# Mutating a nanobody against a NifU-like protein

The target was the NifU-like N terminal domain-containing protein from Halomonas.

Target sequence: MTRPEALTRTLRLPDCLERGLRTRRAPPLPHLGEWVEMPQGLRARFSVAIRDDALADVRFEATPCATLVAYCQALAEHETERPLHATPGLDAKGLANLLHGVPPIRQGRAILAVAALRAALKMTTKEPSP

Starting nanobody, numbered sequentially along the chain: QLQLVETGGGLVKPGGSLRLSCVVSGFTISNSSMAWVRQAPGKELEWVSTIDVLEMLLYYEDSVRGRFTISTDNAKNTLYLQMSSLKPEDTAVYYCARPNDSDYKPPRGFDPWGQGTQVTVSS

Predicted starting complex, target first:
């Protein structure tokens, strides 16, 4: 039901950004979601791997905007190892509350990150992309 | 009564551009997600693009991303698809559609509500 204690701690923008810039170079995982965009040209795409009905790994590609990369990384870390059907995924409000240091005008980018992960999760109920 | 009317199709050479329109009656698109789907000869319906107007999210199938732009004019209750760098593979009848509440894509096998508009890309 509830997430592990480590998943409730707050995260800081610079730390998530630093990790996110390293991890976004990794190749996509088998369940690759569509790109999701906002009108200003921001975009993100997630891919996931499933093992034992849980997210074994979560990766992303994103416009190299500091806040978007940080949100995507924080989301990937929070969702890794989550049981897909026993627990709900993080929503955009939860993600914005989890990651501190983002100016309010940019907090809507959490919506993009969450939508992109959900697009990848839709692929886990279908055959992987060729 | 609910009605979706697609227009703007035509014959165009590879590399050309077209803008498709979908005029919606019977519901307000500014509170909804709207999608474009297409059906090429002998193929099943294929999802092309979705706009979530409330969240300002845009979704594109990989083969059209960067070439097609989905948009709306809420005052005219109209959905658009601006297509550029058109390829012969884009030849299809294009339909607008509403996605399911919980998905950004219409389900496979749903019946299009409008008549569609033919796009033909050929030299």
């Amino acid at each position: 039901m509830t997430r592990p204690e480590a998943l409730t701690r707050t995260l800081r923008l610079p730390d998530c950004l630093e990790r996110g810039l390293r991890t976004r170079r990794a190749p996509p995982l088998p369940h690759l979601g569509e790109w999701v965009e906002m009108p200003q040209g921001l975009r993100a795409r997630f891919s996931v791997a499933i093992r034992d009905d849980a997210l074994a790994d979560v990766r992303f590609e994103a416009t190299p905007c500091a806040t978007l990369v940080a949100y995507c990384q924080a989301l990937a870390e929070h969702e890794t190892e989550r049981p897909l059907h026993a627990t709900p995924g993080l929503d955009a409000k939860g993600l914005a509350n989890l990651l501190h240091g983002v100016p309010p005008i940019r907090q809507g980018r959490a919506i993009l990150a969450v939508a992109a992960l959900r697009a990848a999760l839709k692929m886990t109920t279908k055959e992987p992309s060729p | 009564q609910l009605q979706l009317v697609e227009t703007g199709g035509g014959l165009v050479k590879p590399g050309g551009s077209l803008r498709l329109s979908c005029v919606v009656s019977g519901f307000t698109i500014s509170n909804s997600s709207m999608a474009w789907v297409r059906q090429a000869p002998g193929k099943e319906l294929e999802w092309v693009s979705t706009i979530d107007v409330l969240e300002m999210l845009l979704y594109y199938e990989d083969s059209v991303r960067g070439r097609f732009t989905i948009s709306t004019d809420n005052a005219k209750n109209t959905l658009y698809l601006q297509m550029s760098s058109l390829k012969p593979e884009d030849t299809a009848v294009y339909y607008c559609a509403r996605p399911n509440d919980s998905d950004y894509k219409p389900p496979r096998g749903f019946d299009p509500w409008g008549q569609g508009t033919q796009v033909t890309v050929s030299s």

Every structure and outcome here came from computational prediction, and none was measured in an assay.

## CDR3 and CDR2 along the target's helix and strand

The first variant, S102D in CDR3, underperformed the starting design by a wide margin in silico. The backbone of S102 had formed a hydrogen bond to target K122. Although aspartate might seem a natural partner for lysine, the variant could not be placed reliably on the target, so the cause remained unclear. The starting design stayed the parent, the best design so far and the base for the next variant.

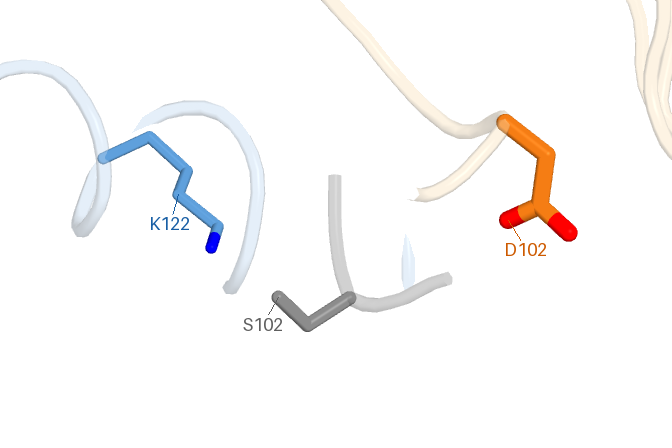
S102D laid onto the parent's pose near target K122, with the old side chain gray, the new one orange and the target's residues blue. Only one of the repeated predictions is pictured each time, with dashes for its possible hydrogen bonds; the discussion ignores those that don't recur across predictions.

With L57R and L58H together in CDR2, predicted affinity fell sharply. L57 had rested against a hydrophobic patch of target V36, M38, I111, L112 and A115, while L58 had packed against target E37 and shared a backbone hydrogen bond with it. No trustworthy pose emerged. Burying charged arginine among nonpolar side chains was probably costly, though the histidine may have contributed, and both mutations were dropped.

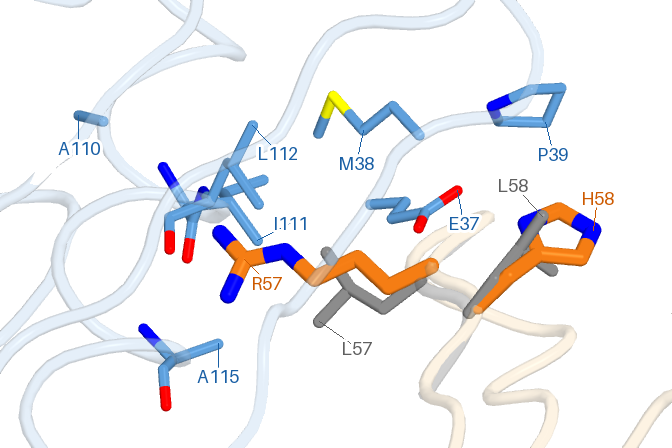
L57R and L58H overlaid on the parent's pose, with target residues including E37, M38, I111, L112 and A115.

The CDR3 pair D103L and Y104L also gave a far poorer predicted binder and was discarded. D103 had only grazed target K122, but Y104 had hydrogen-bonded to target E34 and packed against E34 and A119. Leucine lacks both the ring and the hydroxyl of tyrosine, which offered a plausible explanation, but the binding mode was uncertain and neither mutation could be singled out.

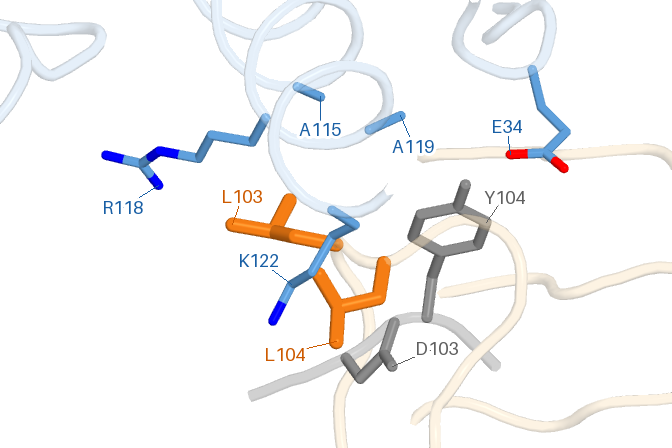
D103L and Y104L laid onto the parent's pose beside target E34, A115, R118, A119 and K122.

D103Y alone greatly decreased predicted affinity, leaving the parent unchanged. The aspartate's glancing contact with target K122 hardly explained so large a loss, and the tyrosine variant had no dependable pose to inspect. The larger side chain may have fitted poorly in this version of the loop.

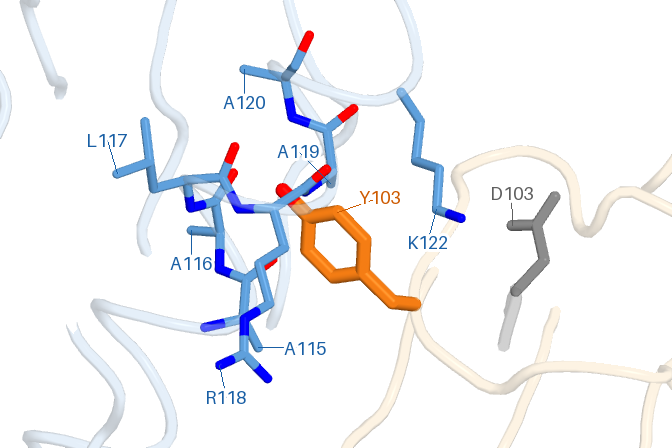
D103Y superimposed on the parent's pose, with target A115 through A120 and K122.

## Around target I111, E34 and K122

E55Y in CDR2, combined with K105R in CDR3, outperformed the parent in silico. Y55 packed against target I111 as the glutamate had, but offered an aromatic ring, usually a better neighbor for isoleucine than a carboxylate. R105 kept the lysine's salt bridge to target E34 and added packing against it, as arginine's broad, flat end can do. Either mutation could have supplied the gain, and both were carried forward.

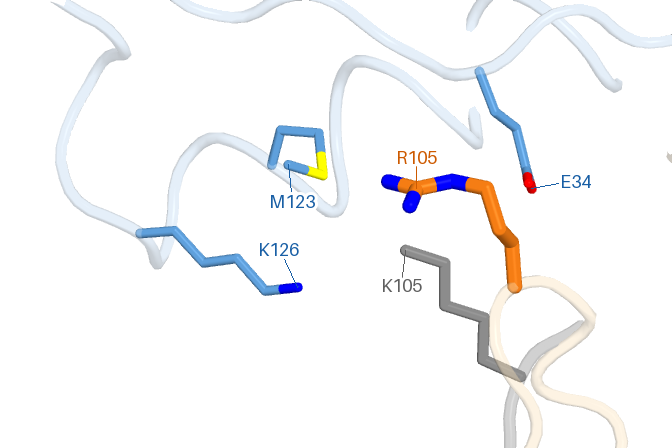
K105R shown with target E34, M123 and K126.

The next variant combined D103Y, P106N, P107I and D111G in CDR3, and predicted affinity increased. Y103 packed against target K122, which the aspartate had merely brushed, and binder Y104 regained the hydrogen bond to target E34 seen in the starting design. Binder positions 106, 107 and 111 had no consistent target contact before or after.

D103Y had been very harmful alone in the starting design, so its effect apparently depended on context. Removing two prolines and adding a glycine may have freed the loop to accommodate the ring, although the parent had also changed in between. All four mutations entered the new parent.

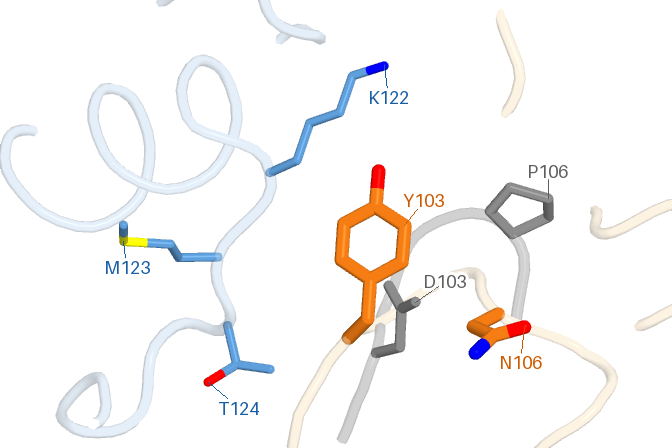
D103Y and P106N shown with target K122, M123 and T124.

## The CDR2 leucines and the target strand

L57F in CDR2 with D101I in CDR3 made a much poorer predicted binder and was set aside. L57 had occupied the target's hydrophobic patch, whereas D101 had lightly touched target T124 and K126. The variant found no convincing placement. Phenylalanine is nonpolar, but its rigid ring may have been too bulky for the site; an effect of D101I could not be excluded.

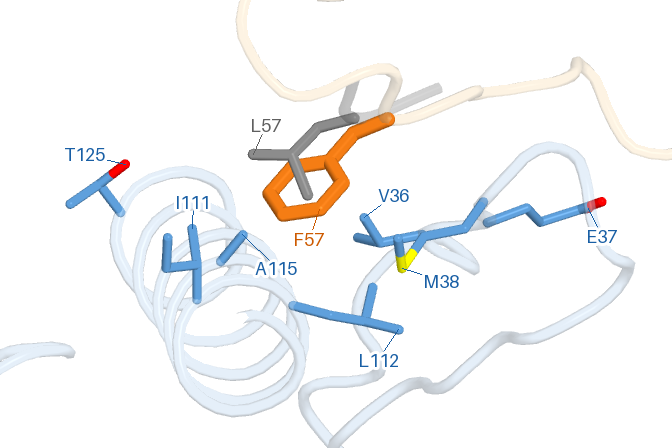
L57F with target residues including V36, M38, I111, L112 and A115.

On its own, L58Q underperformed heavily in silico and was not kept. Glutamine preserved the backbone hydrogen bond with target E37 but lost the leucine's packing against that residue. Binder R65, in the framework, also lay near the similarly charged target R43. The result suggested that backbone pairing was not enough and that the side chain at 58 mattered too.

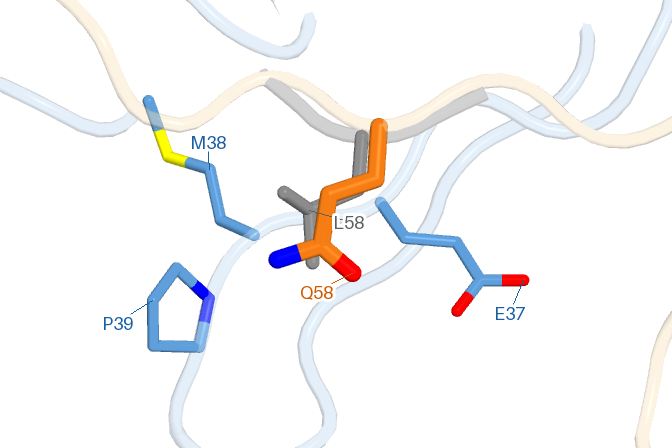
L58Q beside target E37, M38 and P39.

L58K also decreased predicted affinity, though less severely. Again the backbone hydrogen bond to target E37 survived and the packing disappeared. Lysine's positive charge or longer hydrocarbon stem may have softened the loss, but no salt bridge to E37 appeared. The parent retained leucine.

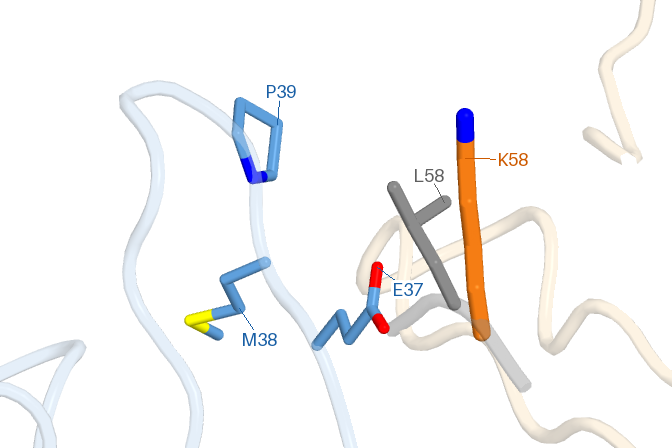
L58K beside target E37, M38 and P39.

## Binder Y104 and target E34

Y104T produced a poorer predicted binder than the parent, so tyrosine stayed. Y104 had hydrogen-bonded to target E34 and lain against both E34 and A119, while threonine scarcely reached E34. Threonine also carries a hydroxyl, but on a short side chain, so the site seemed to reward tyrosine's reach and packing surface.

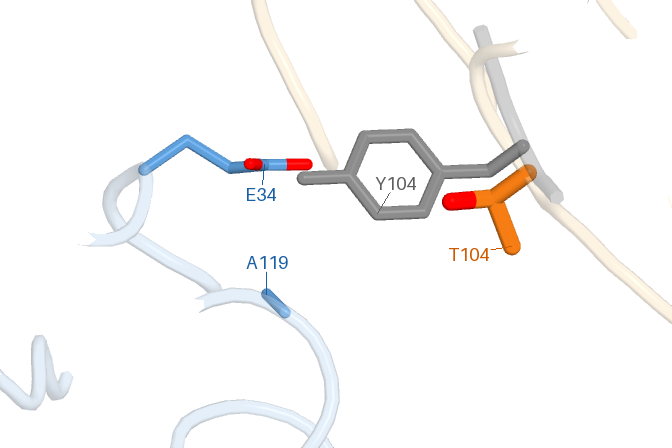
Y104T with target E34 and A119.

A variant carrying Y55M, L58K, S102Q and Y104N fell far below the parent in silico and was dropped. In the parent, Y55 had packed against target I111, L58 against E37 and Y104 against E34 and A119, while S102 had skimmed target T124. The new contacts could not be assigned with confidence. L58K and a shorter residue at 104 had each been unfavorable already, so their costs may have accumulated, but the share of each mutation was unknown.

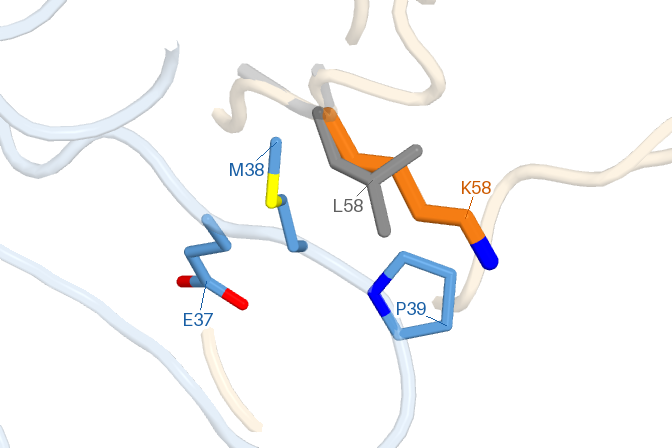
L58K from this variant laid onto the parent's pose near target E37, M38 and P39.

## The hydrophobic patch facing CDR2

Predicted affinity dropped steeply with L57D, and the parent was retained. The leucine's packing against target V36, M38, I111, L112 and A115 gave way to a complex with no reliable arrangement. This single mutation isolated the sensitivity of position 57. Aspartate probably paid heavily to shed water in a patch that offered its charge no partner.

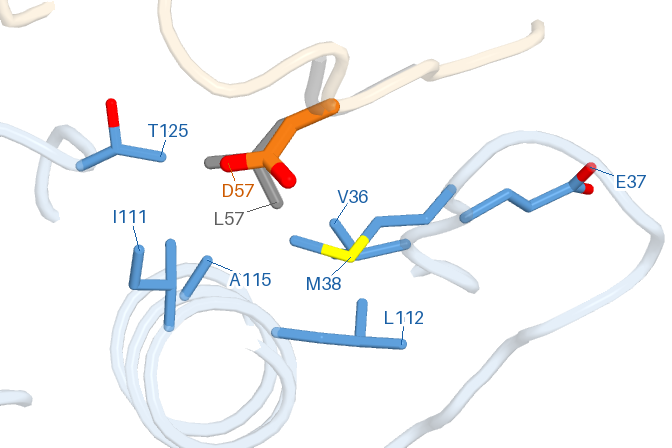
L57D overlaid on the parent's pose, with target residues including V36, M38, I111, L112 and A115.

D52S and L57G, both in CDR2, likewise yielded a far poorer predicted binder. D52 had made no persistent contact with the target, and the variant's pose was unresolved. Glycine removed the side chain that had covered the hydrophobic patch, the likelier source of the loss, although D52S could have altered the loop's shape. Neither was carried forward.

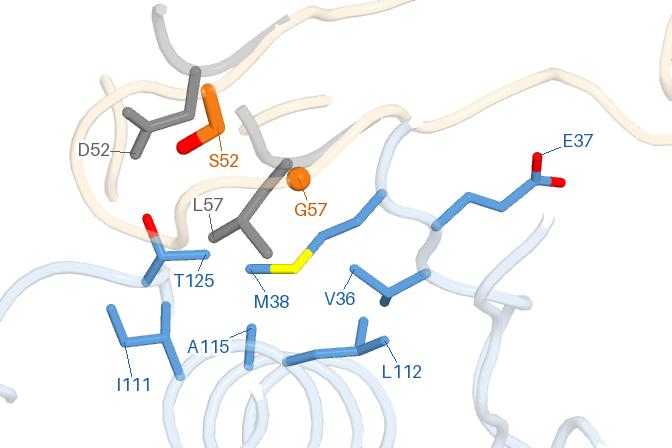
L57G and D52S laid onto the parent's pose, with target residues including V36, M38, L112 and A115.

Y55I with S102Q strongly underperformed in silico and was discarded. Isoleucine made only marginal contact with target I111, where tyrosine had packed, and binder L57 lost its packing against target A115. Q102 formed a backbone hydrogen bond to target K122 in place of serine's faint contact with T124, and binder R65 approached target R43. Weaker CDR2 packing may have outweighed the new bond, but the two mutations were not tested separately.

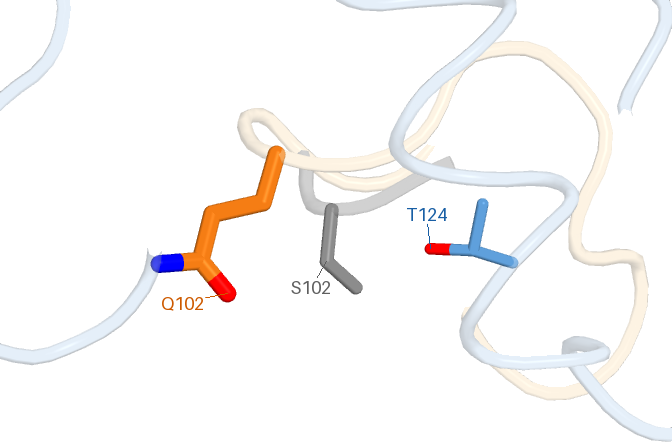
S102Q shown with target T124.

L57M paired with D101E caused a large decrease in predicted affinity, and the parent stood. Methionine still packed against target V36, M38, L112 and A115, but not I111. E101 lost the aspartate's light contacts with target T124 and K126. Elsewhere, binder R108 packed against target P130, and binder R65 again sat near target R43. Flexible methionine may have fitted less snugly than branched leucine, yet these modest contact changes did not clearly account for the size of the loss.

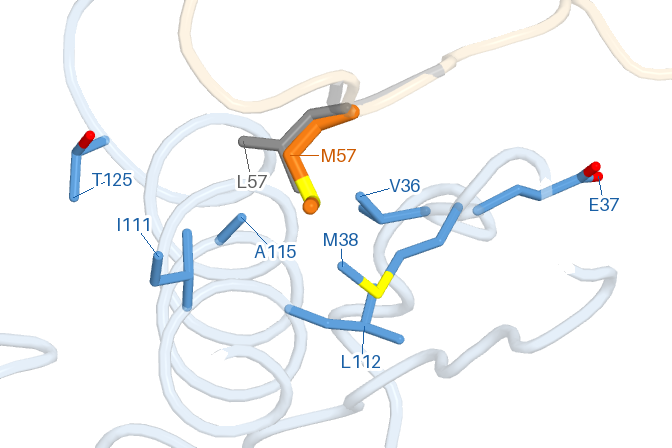
L57M with target residues including V36, M38, I111, L112 and A115.

## CDR3 behind the contact surface

G109L outperformed the parent in silico and was kept. Neither glycine nor leucine at this CDR3 position made lasting contact with the target, but binder Y104 gained packing against target K122. Leucine restricts the backbone more than glycine does, so it may have helped indirectly by shaping the loop. The like-charge pairing of binder R65 and target R43 appeared here too, making it a weak explanation for the earlier losses.

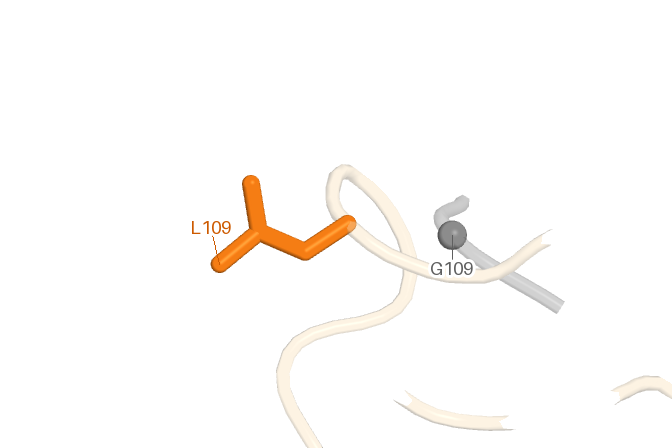
G109L, with no target residue near enough to be drawn.

## The whole interface

The best design overall carried E55Y, D103Y, K105R, P106N, P107I, G109L and D111G. It was a far better predicted binder than the starting nanobody, and its interface was modelled with confidence.

Final sequence: QLQLVETGGGLVKPGGSLRLSCVVSGFTISNSSMAWVRQAPGKELEWVSTIDVLYMLLYYEDSVRGRFTISTDNAKNTLYLQMSSLKPEDTAVYYCARPNDSYYRNIRLFGPWGQGTQVTVSS

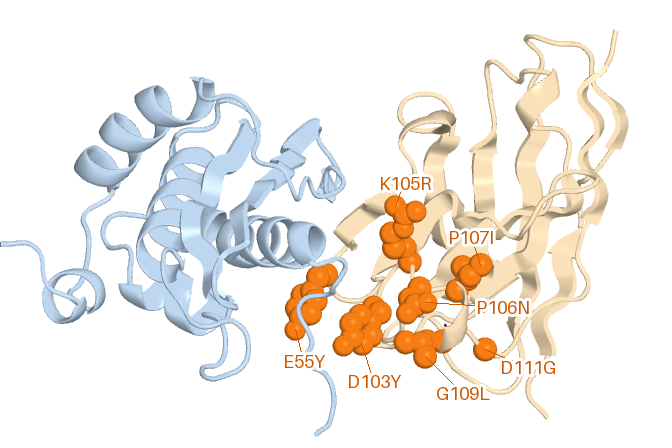
The whole final complex, with the target pale blue, the binder pale orange and the side chains that differ from the start as orange spheres.

In CDR2, the predictions favored leucine at 57, which in the final complex lay against target V36, M38, L112 and A115. Every variant that replaced it fared far worse, though only aspartate was tested alone. They also favored leucine over glutamine or lysine at 58, where it added packing to the backbone hydrogen bond with target E37, and the best designs had tyrosine at 55 against target I111. Binder W47, M56, Y59, Y60 and R65 supplied surrounding contacts but were never varied.

In CDR3, the favored arrangement had the long aromatic Y104 hydrogen-bonding to target E34 and packing against E34, A119 and K122 through T124, with a positive residue at 105 forming a salt bridge to E34. Binder Y103 finished against target M123 and P128, while binder D101 and S102 hydrogen-bonded to the target loop from T124 to E127.

The predictions argued against charge or a change of size at binder position 57, polar replacements at 58, shorter side chains at 104, and tyrosine at 103 without the mutations that accompanied it. Variants altering 101 or 102 also did poorly. Room for improvement appeared instead at 55 and 105, and in the stretch of CDR3 that stayed off the target but may have positioned the residues that touched it.